Designing a minibinder against a cupin domain protein

The target is a cupin domain-containing protein from Cytophagales, and the sequence used here may represent a single domain of it. The binding site spreads across several beta strands and their adjoining loops.

Target sequence: MNMPLHIEERALYQNDLFKVVQLAGAERQRLRTRYATGEQFMIVKKGRLIIHLNGTDHELSRGKTLVVPAGQPYGLRAMTSFEVISVMGPSVVTTFADE

Starting binder, 81 residues: MEIEEIAKELLRLAEEIIERHKKIEDKKGRRIFLKAASAHFPPEVYELILESEEFDDEEVIEIIERLLRFMAKRLLEELSQ

Folding the sequences together gives this model.
């Protein structure tokens, strides 16, 4: 099994009301710091990870949730392999913040 | 109109899930109730949360309640713009 080189982002569903994206990655992988144009409701399906948000590290594991506010920079680093489901408005987009 | 009515229904369901799941004694009955209460979710969200064997009943209930409130809040904020 090849380990993914980057945290994978996969759009799972979209309708007129909301959009669902999956984030998945391997231990020690990181998501580049980014902003979203709308709120995101994140649900940890598997594993453990840290989301750095507004100066705070939020350690999350299976069954935990976190709301990421619009416009707030956040980063993610995986403590194990993980899967996160993020629910948001259909027009929400993310932009990298650390280039 | 439908967006405001959807948002109100989502909030009503969020409150109902907390109150009613405690009254259903068997796991199968609770799952049927949660499935019906989650009819407004797309199948992908439902399948990832409710059909997943990874979450226990209490985790599912908490996730669904919070998700319903999040979705309702977002829809109501859209209307105020």
């Amino acid at each position: 099994m090849n380990m993914p080189l980057h945290i994978e982002e996969r759009a799972l569903y979209q309708n007129d009301l909301f959009k669902v994206v999956q984030l998945a990655g391997a231990e020690r992988q990181r998501l580049r710091t980014r902003y979203a144009t709308g709120e995101q409701f994140m649900i940890v399906k598997k594993g453990r990870l840290i989301i750095h948000l507004n100066g705070t590290d939020h350690e999350l594991s299976r069954g935990k949730t976190l709301v990421v506010p619009a416009g707030q920079p956040y980063g993610l680093r995986a403590m194990t392999s993980f899967e996160v489901i993020s629910v948001m408005g259909p027009s929400v987009v993310t932009t990298f913040a650390d280039e | 109109m439908e967006i405001e009515e959807i948002a109100k229904e989502l909030l009503r369901l969020a409150e109902e899930i907390i109150e009613r799941h405690k009254k259903i004694e068997d796991k199968k009955g609770r799952r049927i109730f949660l499935k019906a209460a989650s009819a407004h979710f797309p199948p992908e969200v439902y399948e990832l949360i409710l059909e997943s064997e990874e979450f226990d009943d209490e985790e599912v209930i908490e996730i669904i309640e919070r998700l319903l409130r999040f979705m309702a809040k977002r829809l109501l904020e859209e209307l105020s713009q």

All structures and effects on binding come from a computer model's assessment of the interface and are not measured. Every substitution is in the binder, and each variant is built from and compared with the incumbent, the best design so far.

Problem. What happens when Pro42Trp, in the loop before helix 3, is combined with Ile63Val in helix 4?

Solution. The variant is predicted to bind more weakly. Pro42 rests against target Tyr13 and Val20, whereas tryptophan only grazes target Phe18. Val63 keeps the contacts with target Ile43 and Gly63, but binder Val45 and Leu48 change their packing partners. The bulky ring may displace helix 3, although neither substitution is tested alone.

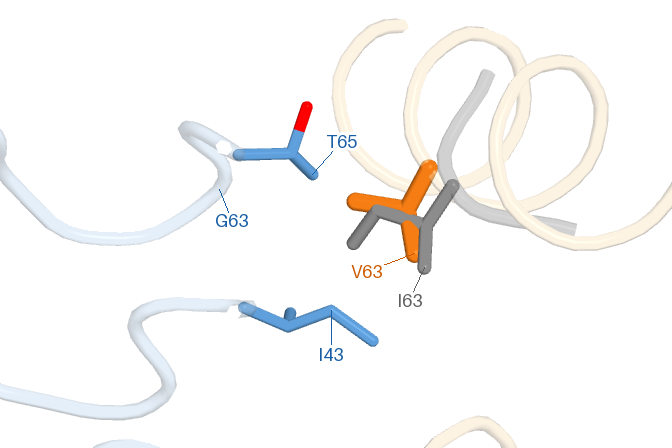
Ile63Val beside target Ile43, Gly63 and Thr65, with the old side chain gray, the new one orange and target residues blue. Here and below, any dashes link polar atoms that lie close in one sampled model; a bond that most other predictions lack is treated as absent in the text.

Problem. How does the binder fare with Glu44Gln in helix 3 and Phe70Asp in helix 4?

Solution. It is a far poorer predicted binder, with no reliably modelled position on the target. In the incumbent, Glu44 lies against target Leu12 and Tyr13, and Phe70 covers target Glu39, Gln40, Phe41 and Val87. Replacing that ring with a negative charge near target Glu39 is a plausible cause, but this pair cannot settle the matter.

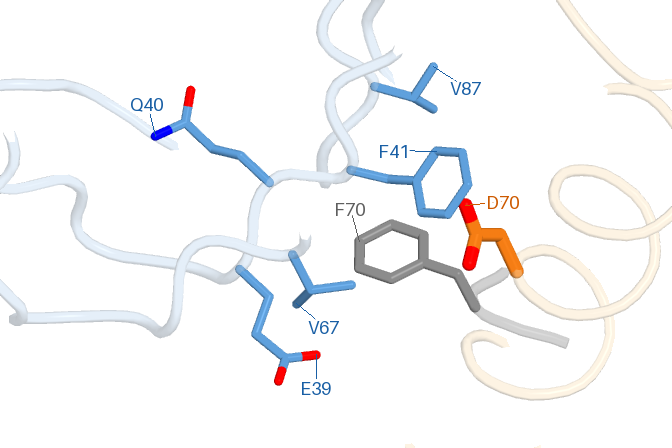
Phe70Asp, with the variant overlaid on the earlier design's pose, near target Glu39, Gln40, Phe41, Val67 and Val87.

Problem. Helix 4 receives both Phe70Trp and Arg74Met. What is the effect?

Solution. This variant is predicted to bind more tightly and becomes the incumbent. Trp70 keeps the phenylalanine's partners, reaches target Phe18, Val67 and Met88, and hydrogen bonds to target Glu39. Met74 lies against that glutamate, giving up arginine's contact with target Gly89 and its hydrogen bond to the backbone of target Leu17. Binder Glu77 also no longer sits near the like charge of target Glu39. The indole's broad face and NH group seem well suited to this partly polar patch, though the gain belongs to the pair.

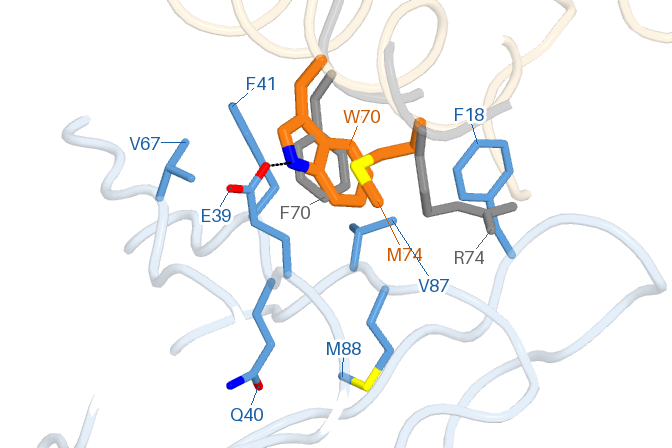
Phe70Trp and Arg74Met with target Phe18, Glu39, Gln40, Phe41, Val67, Val87 and Met88.

Problem. What does Arg66Tyr do in helix 4?

Solution. It is expected to hurt greatly, and the complex can no longer be modelled with confidence. Arg66 leans on target Phe41 and hydrogen bonds to target Thr65. A rigid ring probably cannot do both jobs of that flexible chain and its polar tip.

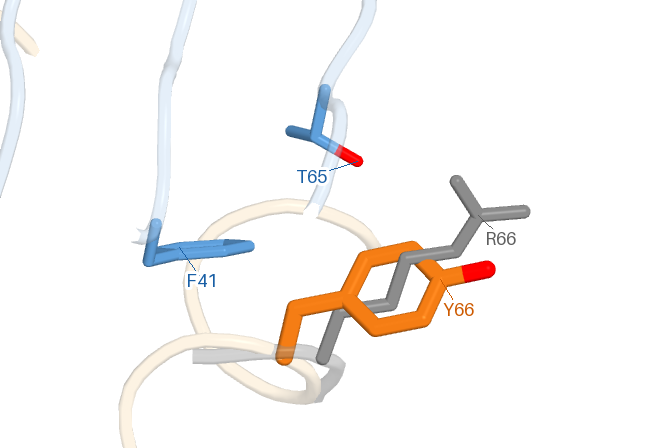
Arg66Tyr beside target Phe41 and Thr65.

Problem. Farther along helix 4, how does Leu75His compare with the incumbent?

Solution. Weaker binding is predicted. Leu75 nestles against target Leu17 and Phe18, while histidine finds no stable partner, and binder Ile3 loses touch with target Leu17. This hydrophobic target loop appears to suit leucine better than a polar ring.

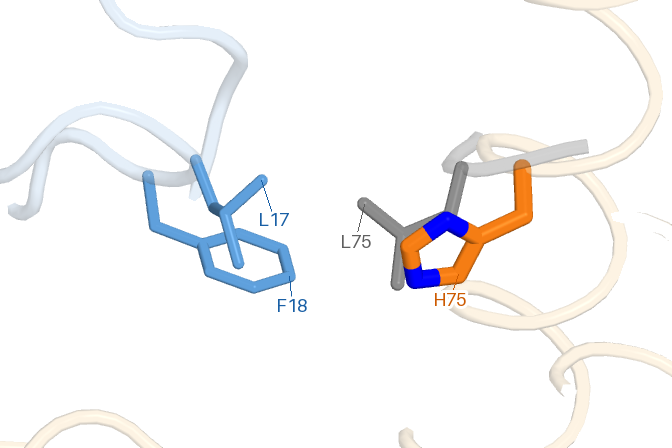
Leu75His near target Leu17 and Phe18.

Problem. What follows from Glu2Thr, near the amino terminus, together with Leu75Ile?

Solution. The result is a poorer predicted binder. Position 2 makes no lasting contact in either form. Ile75 still meets target Phe18 but misses target Leu17, suggesting that leucine's shape matters as well as its hydrophobicity. An indirect effect of Glu2Thr remains possible.

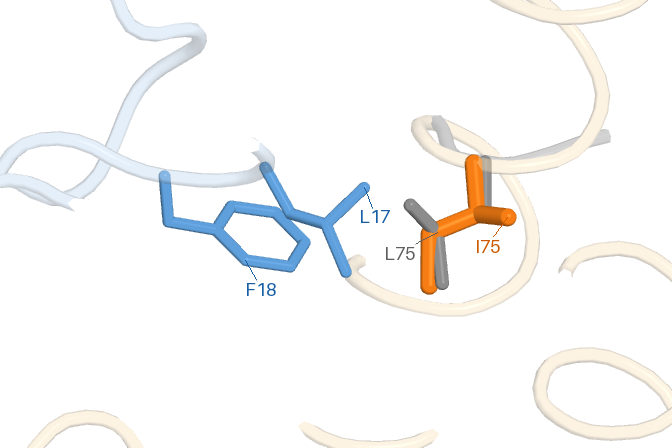
Leu75Ile near target Leu17 and Phe18.

Problem. How does Glu59Trp, early in helix 4, affect the design?

Solution. The substitution is expected to hurt. Glu59 forms a salt bridge with target Arg62, which tryptophan exchanges for contact with target Gly63. Binder Ile3 also parts from target Leu17. The added bulk apparently does not repay the lost charge pairing.

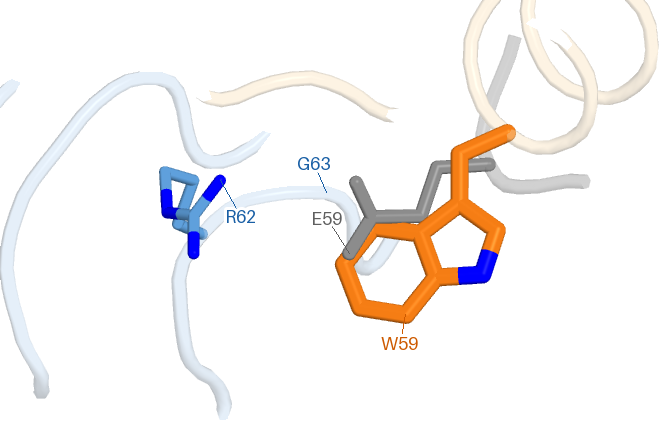
Glu59Trp beside target Arg62 and Gly63.

Problem. What is the outcome of Met71Phe in helix 4?

Solution. The variant is predicted to bind more weakly. Either side chain touches target Phe18, but that ring now loses binder Trp70 and gains binder Pro42. Binder Pro43 and Glu44 lose target Tyr13 and Leu12, respectively. Flexible methionine may fit where a stiff ring disturbs its neighbours.

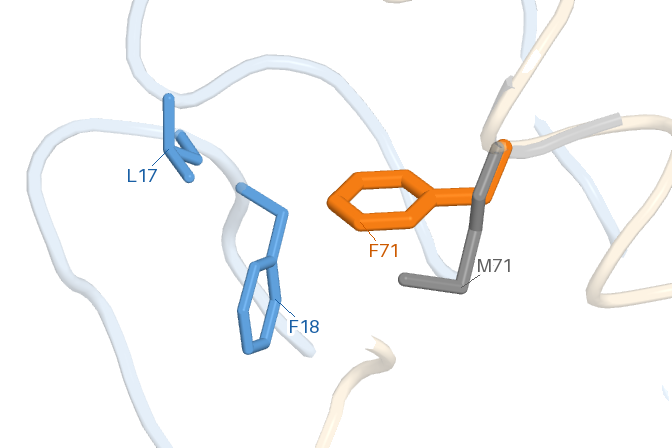
Met71Phe with target Leu17 and Phe18.

Problem. What does Glu44Gln do by itself?

Solution. Predicted binding is about the same, so the incumbent stays. Glutamine lies against target Leu12 and Tyr13 just as glutamate does, suggesting that the charge matters little. This points to Phe70Asp as the likelier cause of the earlier pair's large loss, although the background has since changed.

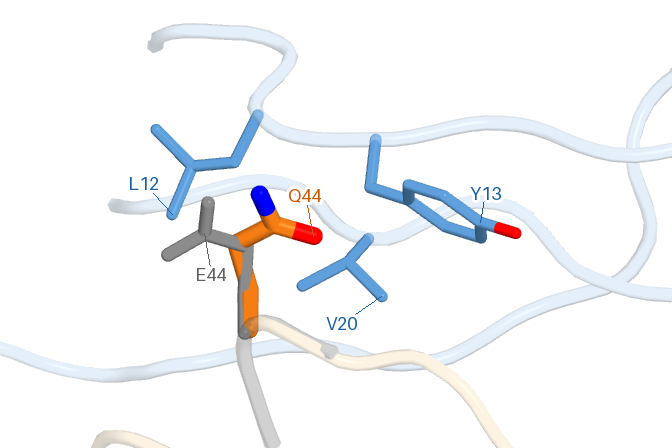
Glu44Gln beside target Leu12, Tyr13 and Val20.

Problem. In helix 1, what comes of Ile6Val?

Solution. It is expected neither to help nor to hurt, and is not kept. Ile6 only brushes target Leu17, so valine's loss of that contact probably costs little. Elsewhere, binder Glu54 gains contact with target Lys46 without evident benefit.

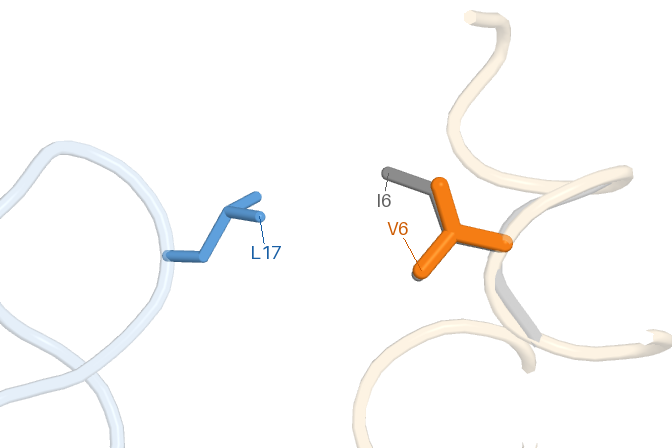
Ile6Val near target Leu17.

Problem. How does a variant with Met71Gly and Leu75Ala in helix 4 perform?

Solution. It is predicted to bind much more weakly. Position 71 lets go of target Phe18, and position 75 of both Leu17 and Phe18. Binder Ile3, Pro42 and Pro43 also lose contacts, and a salt bridge from binder Glu54 to target Lys46 does not compensate. Uncovering the hydrophobic loop is a likely cause, and glycine may also loosen the helix.

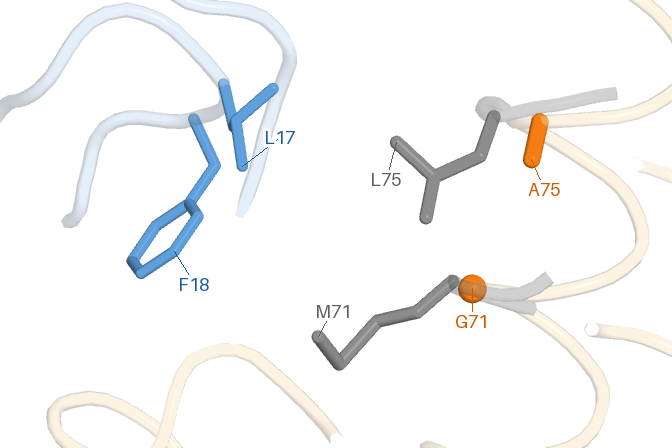
Met71Gly and Leu75Ala with target Leu17 and Phe18.

Problem. What is the effect of Glu44Pro, near the start of helix 3?

Solution. The variant is predicted to bind far more tightly and becomes the incumbent. Pro44 retains target Leu12 and Tyr13 and adds target Val20. Its compact nonpolar ring plausibly fits this hydrophobic strand surface better than glutamate or glutamine. Proline is also well tolerated in a helix's first turn, where it may steady the backbone.

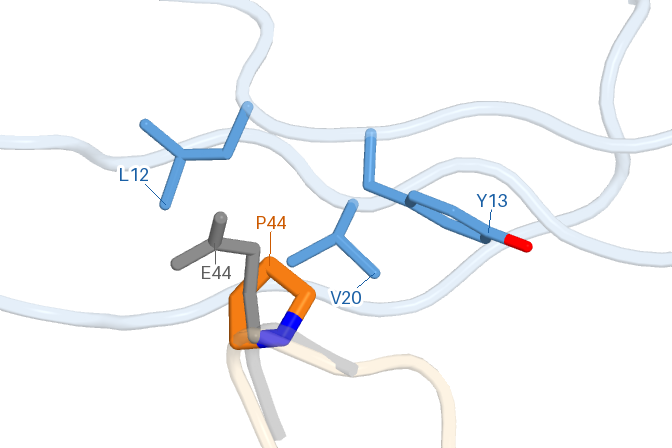
Glu44Pro beside target Leu12, Tyr13 and Val20.

Problem. Glu59Asp shortens an acidic side chain in helix 4. How does it fare?

Solution. It is expected to help, and this variant takes over as incumbent. The salt bridge moves from target Arg62 to target Lys64, and Asp59 also sits against target Gly63 and Lys64. The shorter acid seems to combine charge pairing with close packing, whereas glutamate offers only the former and tryptophan only the latter.

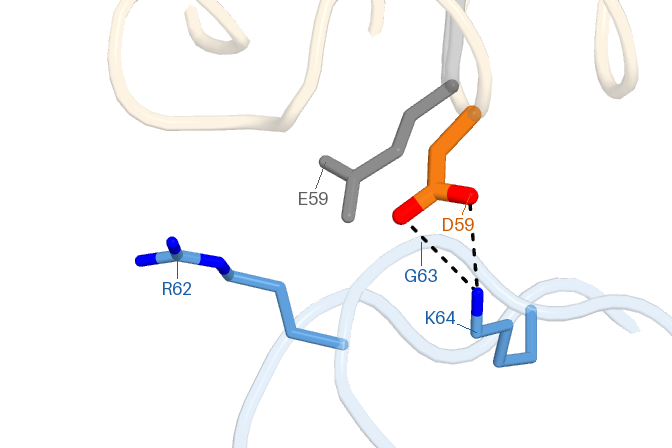
Glu59Asp with target Arg62, Gly63 and Lys64.

Problem. What happens with Trp70Thr and Met74Ser together in helix 4?

Solution. They make a much poorer predicted binder. Thr70 still hydrogen bonds to target Glu39 and touches Phe41, but loses target Phe18, Gln40, Val67, Val87 and Met88. Ser74 trades contact with target Glu39 for a hydrogen bond to the backbone of target Gly89, and packing around binder helix 3 rearranges. Hydrogen bonds apparently cannot replace the lost nonpolar coverage.

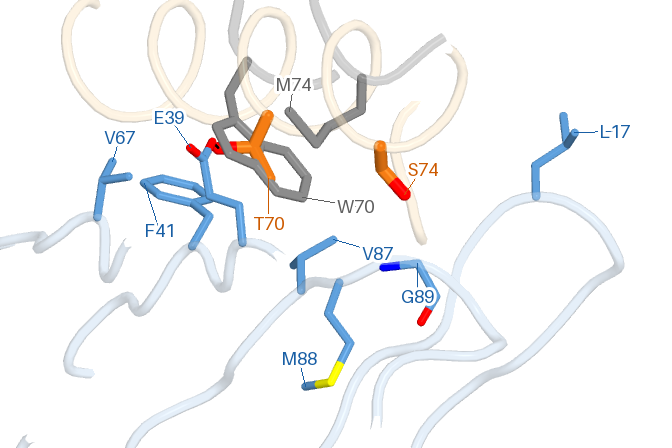
Trp70Thr and Met74Ser near target Leu17, Glu39, Phe41, Val67, Val87, Met88 and Gly89.

Problem. How does the single substitution Trp70Ile compare with the incumbent?

Solution. It is predicted to bind more weakly. Of tryptophan's partners, isoleucine keeps only target Phe41, and the hydrogen bond disappears. Binder Pro42, Leu67 and Met74 pick up target Phe18, Val87 and Met88, respectively, without making up the difference. Hydrophobicity alone seems insufficient without the indole's reach and polar group.

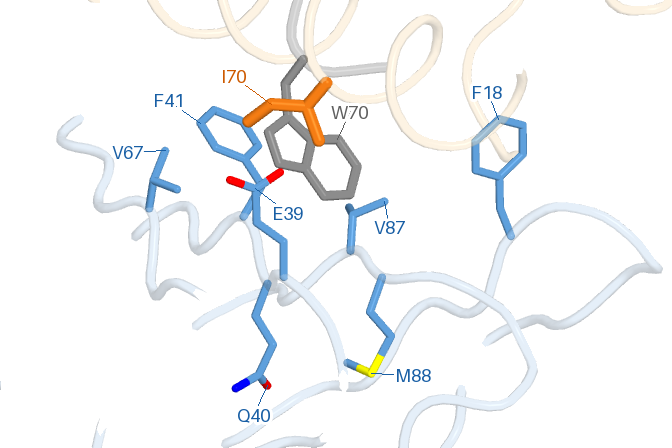
Trp70Ile among target Phe18, Glu39, Gln40, Phe41, Val67, Val87 and Met88.

Problem. What does Lys73Arg do in helix 4?

Solution. Predicted binding is essentially unchanged, and the incumbent keeps lysine. Both side chains form a salt bridge with target Glu39, so either positive group appears to serve.

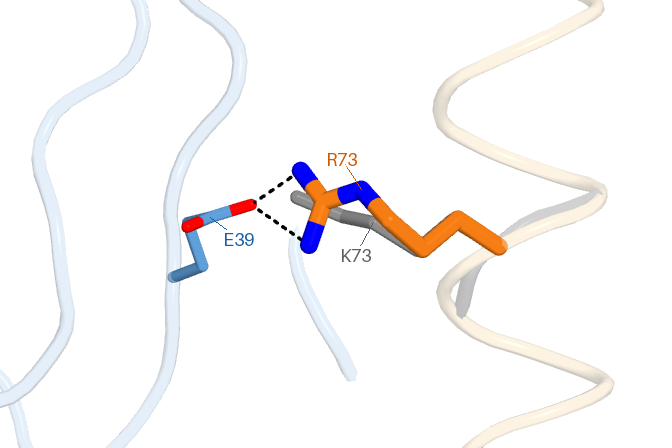
Lys73Arg beside target Glu39.

Problem. How does the design respond to Leu48Tyr in helix 3?

Solution. This substitution is expected to hurt. Leu48 fits against target Ile43, Lys45 and Ile85, while tyrosine keeps only the lysine. Binder Asp59 also loses its packing against target Lys64. The longer, polar-tipped ring probably cannot settle against the target's isoleucines.

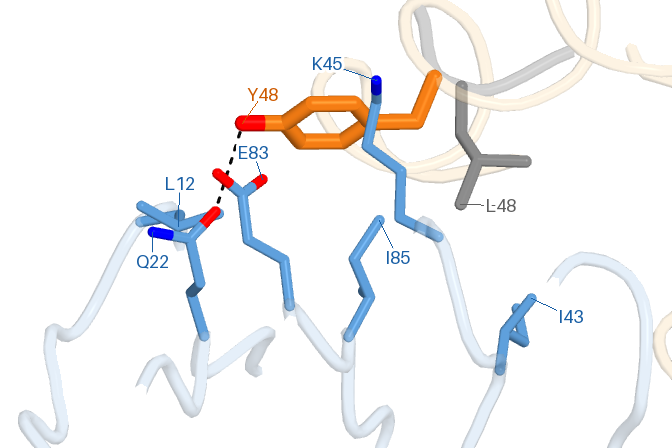
Leu48Tyr near target Leu12, Gln22, Ile43, Lys45, Glu83 and Ile85.

Problem. What results from Glu51Asp in helix 3 combined with Leu67Phe in helix 4?

Solution. The variant is a poorer predicted binder. Asp51 loses glutamate's salt bridge with target Lys45, and binder Phe55 leaves that lysine too. Phe67 keeps target Phe41 and adds Val87. The shorter acid may simply fall short of its partner, but the two substitutions' effects cannot be separated.

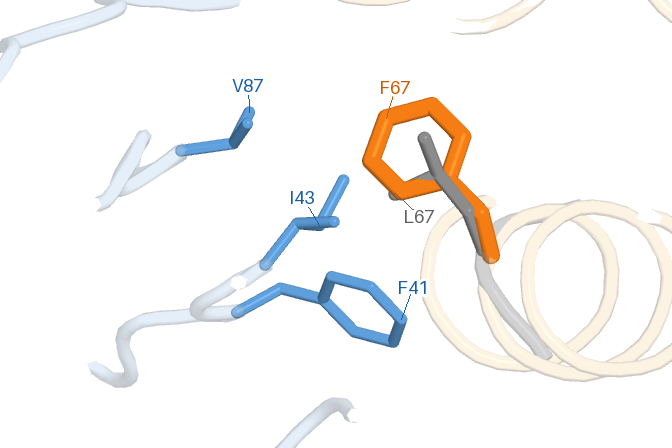
Leu67Phe with target Phe41, Ile43 and Val87.

Problem. What is the effect of Leu48Ile in helix 3?

Solution. The variant is predicted to bind about as tightly, and the incumbent stands. Isoleucine preserves the contacts with target Ile43, Lys45 and Ile85, although binder Phe55 loses target Lys45. Taken with the tyrosine result, this suggests a preference for a medium-sized aliphatic side chain.

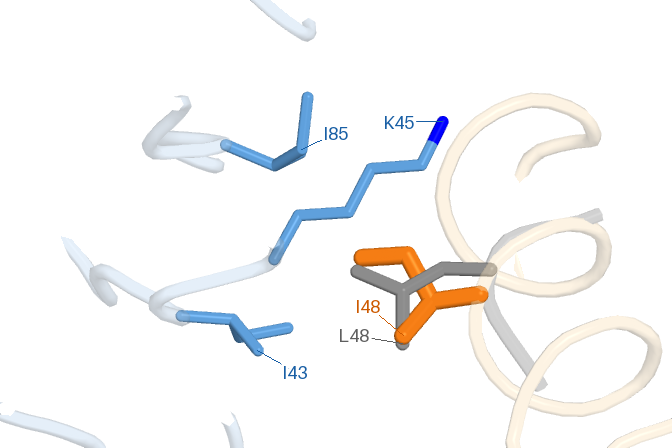
Leu48Ile beside target Ile43, Lys45 and Ile85.

The best design overall carries Glu44Pro, Glu59Asp, Phe70Trp and Arg74Met. It is predicted to bind far more tightly than the starting binder, and its interface is modelled with confidence.

Final sequence: MEIEEIAKELLRLAEEIIERHKKIEDKKGRRIFLKAASAHFPPPVYELILESEEFDDEDVIEIIERLLRWMAKMLLEELSQ

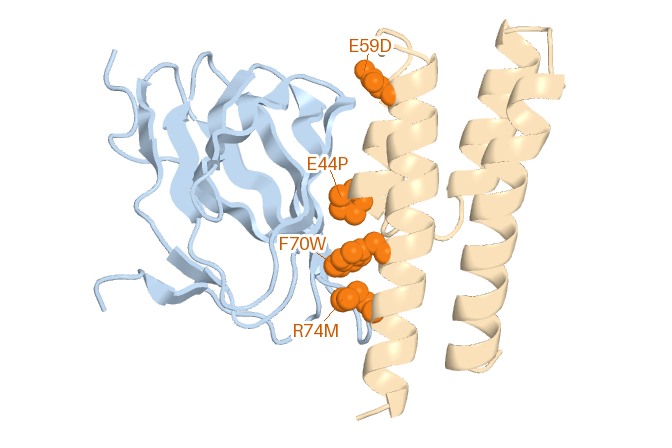
The final complex, with the target pale blue, the binder pale orange and the side chains that differ from the start as orange spheres.

Against this target, the predictions favor closely fitted nonpolar side chains supported by charge pairs. On binder helix 4, they favor tryptophan at position 70, spanning the patch around target Phe41 and Val87 while hydrogen bonding to target Glu39. Met74 accompanies it, though its own contribution is not isolated. Binder Arg66 links target Phe41 and Thr65, while binder Met71 and Leu75 cover the target's Leu17 and Phe18 loop. On helix 3, the preferred residues are proline at 44, facing target Leu12, Tyr13 and Val20, and leucine or isoleucine at 48, facing target Ile43 and Ile85.

Among the charges, the predictions favor a short acid at binder position 59 for target Lys64 and accept lysine or arginine at 73 for target Glu39. Paired substitutions give more tentative support to keeping binder Glu51 and Pro42. The predictions argue against a smaller or acidic residue at 70, against stripping the side chains from 71 and 75, and against new aromatic rings at 48, 59, 66, 71 or 75.